Redesigning a minibinder against deoxyribose-phosphate aldolase

The target is deoxyribose-phosphate aldolase from Ligilactobacillus agilis: MLNKIIDHTILKADASKDDVLNVVAEAKKYEFYSVMVNPCWVSMVHQELADTEIKTATVIGFPLGATTITAKKAEMQTAINDGADELDIVWNIGKFKSKDVEYIKKELDILVNVAHENDKLIKVIIETALLTEDELKKASILVMNSGADFIKTSTGFATRGATIDDIKIIKEIVGDNIAIKASGGIHSAEFANELVRLGATRIGTSSSVKIVTQ

The starting design is a 71-residue minibinder: SEEEDERMVALIKRLIKKAKRELKRAKAALAADPGSEALKAKVDMLRREIRLLERLLLRVYARMIRRELAQ

In silico complex, binder last:
Amino acid sequence: MLNKIIDHTILKADASKDDVLNVVAEAKKYEFYSVMVNPCWVSMVHQELADTEIKTATVIGFPLGATTITAKKAEMQTAINDGADELDIVWNIGKFKSKDVEYIKKELDILVNVAHENDKLIKVIIETALLTEDELKKASILVMNSGADFIKTSTGFATRGATIDDIKIIKEIVGDNIAIKASGGIHSAEFANELVRLGATRIGTSSSVKIVTQ
Amino acid sequence: SEEEDERMVALIKRLIKKAKRELKRAKAALAADPGSEALKAKVDMLRREIRLLERLLLRVYARMIRRELAQ
Repeated sequence: MLNKIIDHTILKADASKDDVLNVVAEAKKYEFYSVMVNPCWVSMVHQELADTEIKTATVIGFPLGATTITAKKAEMQTAINDGADELDIVWNIGKFKSKDVEYIKKELDILVNVAHENDKLIKVIIETALLTEDELKKASILVMNSGADFIKTSTGFATRGATIDDIKIIKEIVGDNIAIKASGGIHSAEFANELVRLGATRIGTSSSVKIVTQ
Repeated sequence: SEEEDERMVALIKRLIKKAKRELKRAKAALAADPGSEALKAKVDMLRREIRLLERLLLRVYARMIRRELAQ
């Protein structure tokens, strides 16, 4: 059953075309919810999945979130034109750390509107590994109020991924008002199942085949 | 119950497909009449409906997973 909520992920910088095509084949075989790839692979993956219900997902401003709103908007528009169904954006972590709430609200408003005007699902990666508990609570409120479809824990490129405490804190704040994607360091069915029990409704992992076959 | 959840998944998927077809038609009509406030509102309503239905579908899948874990 976990397969129905897994974003089957390949985001390493040195992924070859054959690596990406293997991920697509695995998603078809195990019926994963989506294939998550870097933006340069979106058009190919979209074409390969055309006869299926499997979603094409990609990342924006990834992994640092440290580029401009204009650049993220252009990247998102390109991914949409290439056939992405779902867009996982990294918000501007440094602006958040600088307590520039107005910048964060503007960034999220612009990107959420681009996604929704084009009938696409948007997830906001906050990078919980870099946040204190108080910052995590504030981030959860900001993302919940942005109109985004998901709050997402992690890029997978920080010192840690999702934790049990991350999901507990996020769920307590957001309730049912925004969906939760857990990602980063999820390598076992036991851990994935616990994250779902606590409130995650999407799981991002590169270990998807191991998780559903163990 | 598992049977109720399976029926709910099937219903939600049907509603999503219906709303997506209606959205495609509304977008085509709006492209032919870009000033129509009625068509703009219809497109916005259908977009919101589809997003809510997709979120609900994932909540039902998560509930089914939690039921399996309780066994």

The binder's second helix lies across a largely nonpolar patch that includes target M1, L2, I5, Y33, F150 and V196, while both helices reach a charged area around target D119. All structures and outcomes here are computed predictions, untested by experiment. Each trial is compared with its parent, the best design so far.

What does Y61E do? It is predicted to bind far worse. The binder's tyrosine rests against target K4 and I5, and a charged glutamate probably suits that surface poorly. The variant cannot be placed on the target with confidence, so its contacts are unknown.

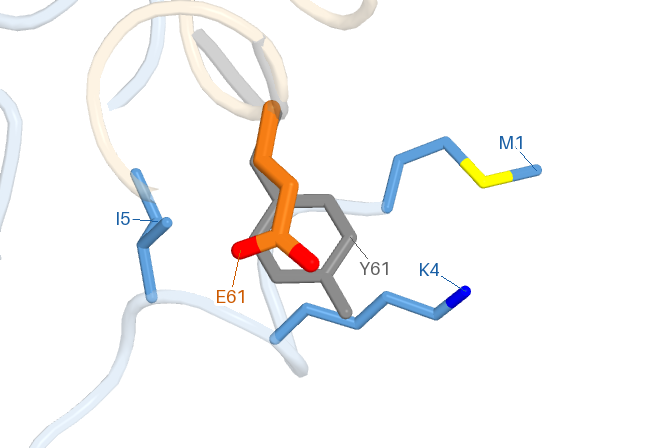
Y61E beside target M1, K4 and I5, with the old side chain gray, the new one orange and target residues blue. These views use one predicted model apiece and draw its polar contacts as dashes; only those that persist from model to model count as bonds in the text.

How does L23Y fare? It scores below the parent. Leucine only grazes target D119, whereas tyrosine lies against it and forms a hydrogen bond. However, binder R47 loses its hydrogen bond to the target's E117 backbone, and binder K17 its salt bridge to target E53, which may outweigh the gain.

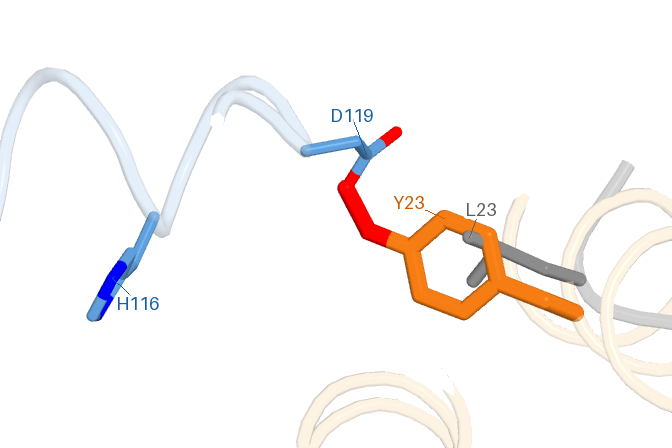
L23Y beside target H116 and D119.

What about L58F? It is predicted to bind far better and becomes the parent. Leucine touches target Y33 and F150, while phenylalanine reaches target I5, Y33, T201 and R202. The larger ring probably fills this partly nonpolar site more fully, and the gain comes despite binder K17 losing its salt bridge to target E53.

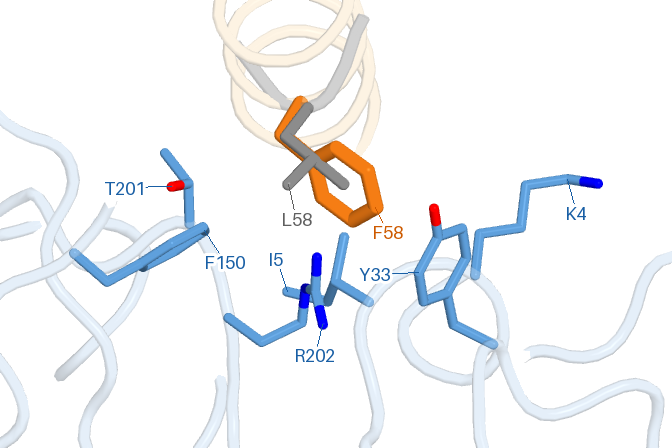
L58F among target I5, Y33, F150, T201 and R202.

What happens with L30Y and F58D together? The pair comes out far behind. Binder position 30 has no lasting target contact either way. Aspartate at 58 forms a salt bridge with target R202 but gives up the ring's packing, suggesting that a charge pair is a poor substitute here.

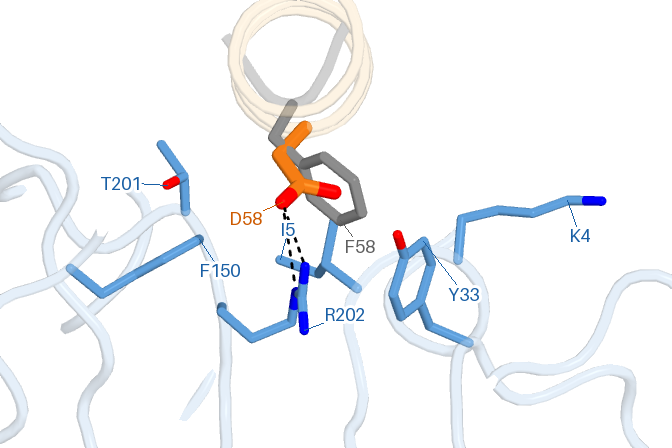
F58D among target I5, Y33, T201 and R202.

How do K27I and I65T compare with the parent? They score far below it. Isoleucine at 27 cannot keep the salt bridge to target D119. The smaller, polar threonine at 65 hydrogen-bonds to the target's L2 backbone but loses touch with target M1 and I5. Either loss could be responsible.

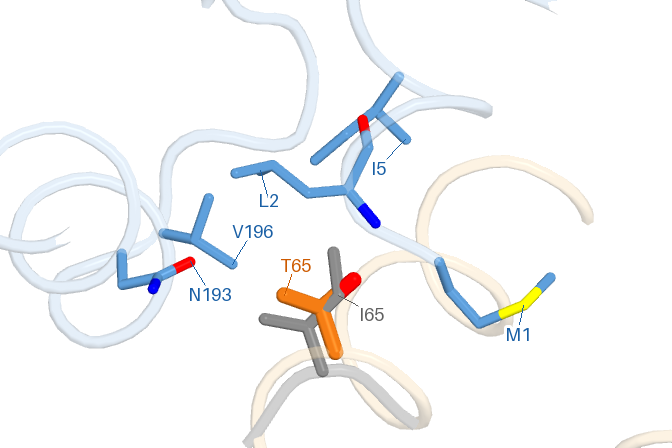
I65T beside target M1, L2, I5 and V196.

What comes of L23H with Y61L? This design is predicted to bind far worse. Histidine settles against target D119, and leucine still meets target K4 and I5, as tyrosine does. The contacts do not explain so large a drop.

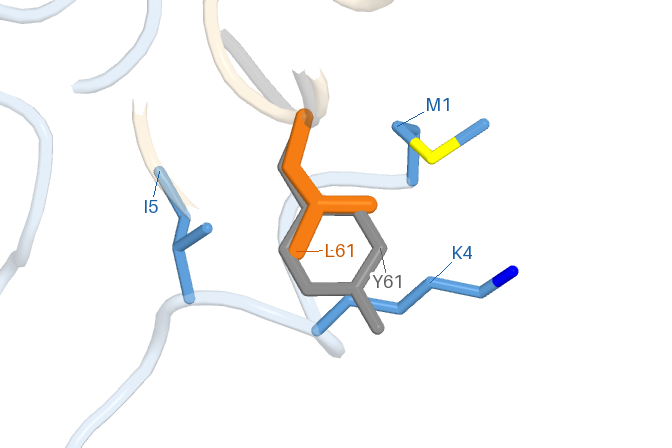
Y61L beside target M1, K4 and I5.

And L23E with R59P? The combination comes out far behind in the prediction. Binder R59 leans on target D176, whereas proline only brushes target T201 and may distort the helix. Glutamate at 23 loses leucine's faint contact with target D119, perhaps through repulsion, and binder K27 loses its salt bridge there. New salt bridges elsewhere apparently do not compensate.

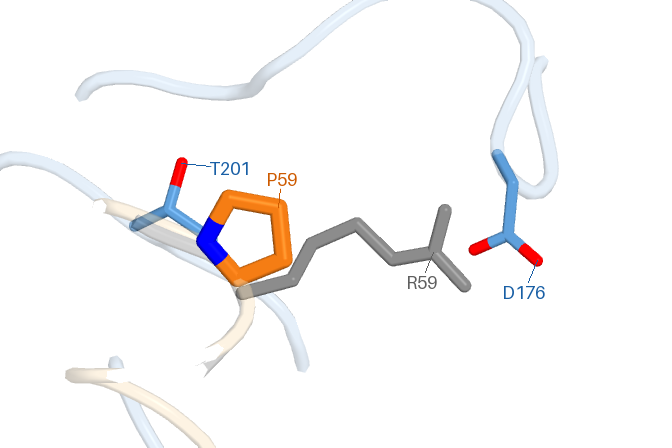
R59P near target D176 and T201.

Where do Y61I and L69I land? They score below the parent. Binder position 69 keeps its contact with target N193, but isoleucine at 61 hardly reaches target K4 and I5, and binder F58 slips from target T201. Losing the tyrosine's broad ring is a plausible cause, though this trial does not isolate it.

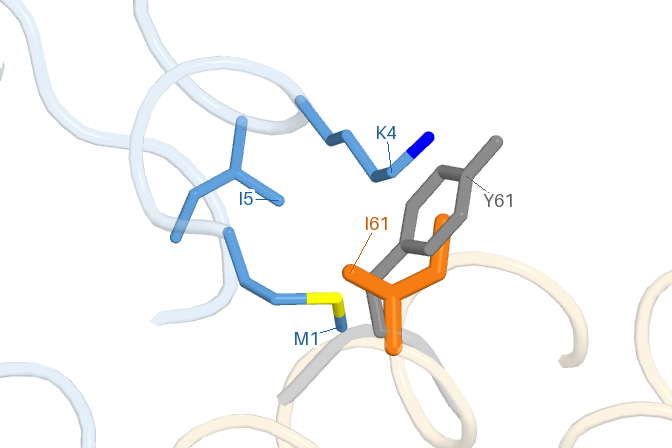
Y61I beside target M1, K4 and I5.

What is the effect of K20Y and R47Y? The design is predicted to bind far worse. Replacing binder K20 removes a positive charge near target K55, which in principle relieves repulsion. Yet tyrosine at 47 merely rests on target D119, whereas arginine forms a salt bridge with it and hydrogen-bonds to the target backbone at H116 and E117. Those lost bonds probably dominate.

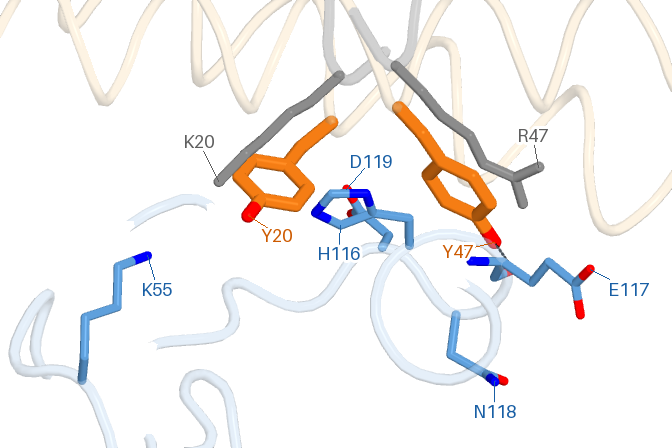
R47Y and K20Y with target K55, H116, E117 and D119.

How does E6M do? It scores about level with the parent and is not kept. Neither side chain makes sustained contact with the target, which fits the lack of change.

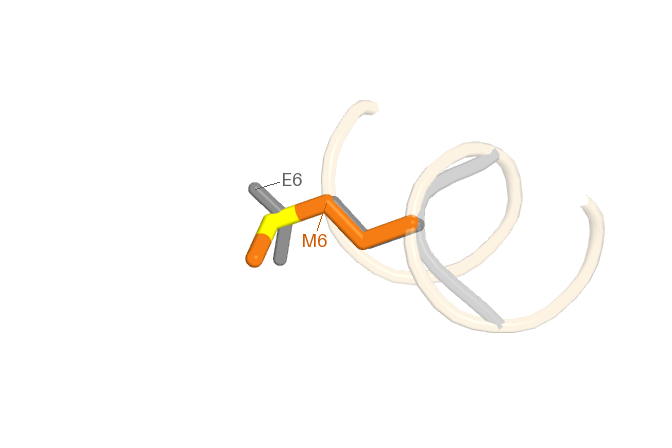
E6M, with no target residue near enough to draw.

What does R51Y bring? It comes out far behind. Arginine lies against target H116, while tyrosine sits against target D149 instead. Losing the H116 contact, or a positive charge near that aspartate, may account for the fall.

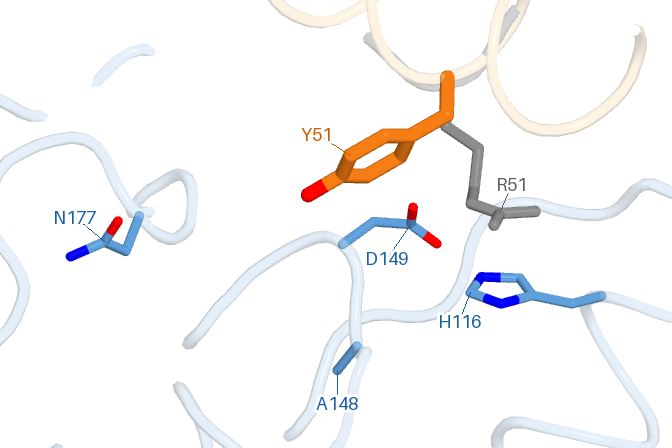
R51Y near target H116, D149 and N177.

What if K27H and R55H are combined? The result scores below the parent. At binder position 27, the salt bridge to target D119 becomes a hydrogen bond. At 55, a hydrogen bond to the target's N177 backbone gives way to glancing contact with target I178 and A179. Histidine, shorter and mostly neutral, seems an incomplete stand-in at one or both positions.

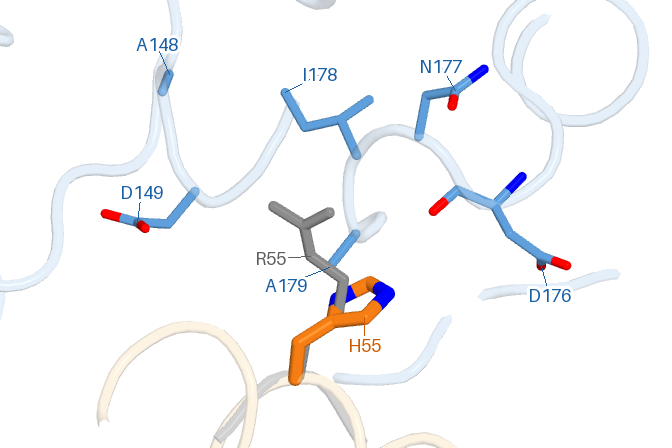
R55H near target N177, I178 and A179.

How do E54Y and R55I fare? They are predicted to bind better, and both pass into the new parent. Tyrosine presses against target L121, which glutamate scarcely reaches. Isoleucine trades the bond to the target's N177 backbone for nonpolar contact with target F150 and A179. Binder R51 gains contact with target L121 and a salt bridge to target D149, while binder F58 shifts from target I5 and T201 onto F150. Better coverage of this hydrophobic surface is a likely explanation, but neither replacement can be credited alone.

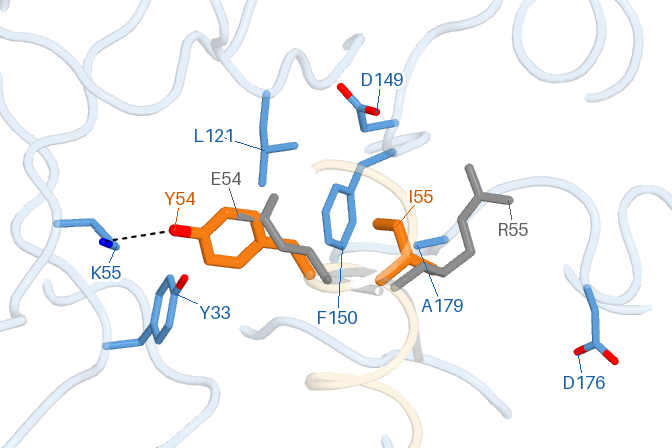
R55I and E54Y with target L121, D149, F150 and A179.

What follows from I55R with F58P? The pair comes out behind. Arginine regains the bond to the target's N177 backbone but lacks isoleucine's contact with target F150. Proline meets only target T201 in place of Y33, F150 and R202, and may strain the helix. Binder R51 also loses its salt bridge. With proline present, the reversal at 55 cannot be judged separately.

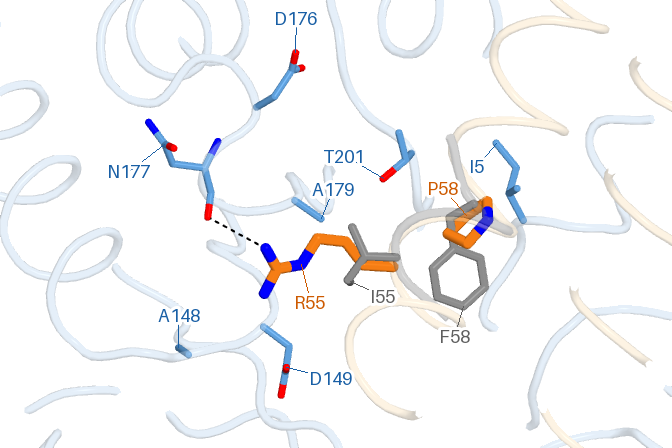
I55R and F58P with target N177, A179 and T201.

And what of E68K? It is predicted to bind about as well as the parent, which stays. Glutamate only skims target M1 and lysine finds no steady partner, so charge here appears to matter little.

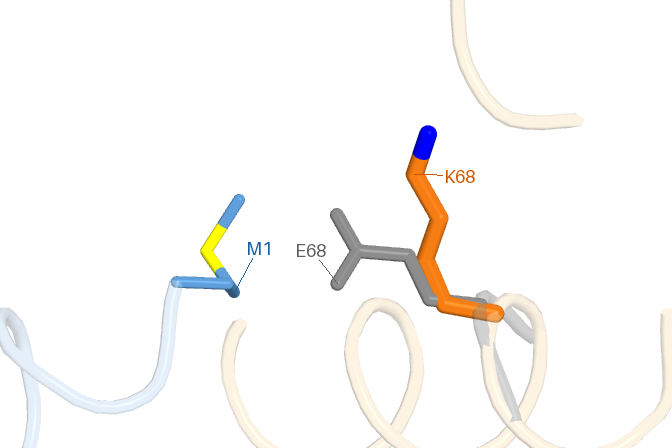
E68K near target M1.

The best design carries E54Y, R55I and L58F, has a confidently modelled interface, and is predicted to bind far better than the start: SEEEDERMVALIKRLIKKAKRELKRAKAALAADPGSEALKAKVDMLRREIRLLYILLFRVYARMIRRELAQ

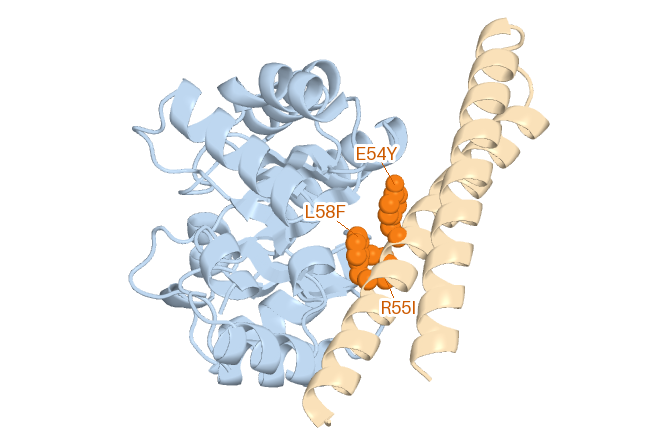
The final complex, with the target pale blue, the binder pale orange and side chains that differ from the start as orange spheres.

The predictions favor a binder with a broad hydrophobic face on its second helix. The clearest preference is for phenylalanine at 58, against target Y33, F150 and R202. Tyrosine at 54 and isoleucine at 55, taken together, extend that face over target L121, F150 and A179. Further along, the predictions favor keeping tyrosine at 61 against target K4 and I5, and isoleucine at 65 against target M1, L2, I5 and V196.

Beside this face, they favor long, positive side chains: binder K27 and R47 for target D119, and binder R51 for target H116 and D149. The evidence for 27, 47 and 65 comes only from paired replacements. Binder positions 6 and 68 tolerate the changes tried. Designs fall behind when they put an acid at 58 or 61, proline in the second helix, or tyrosine at 23, 47 or 51, and a new polar bond is no assurance of a predicted gain when existing contacts are lost.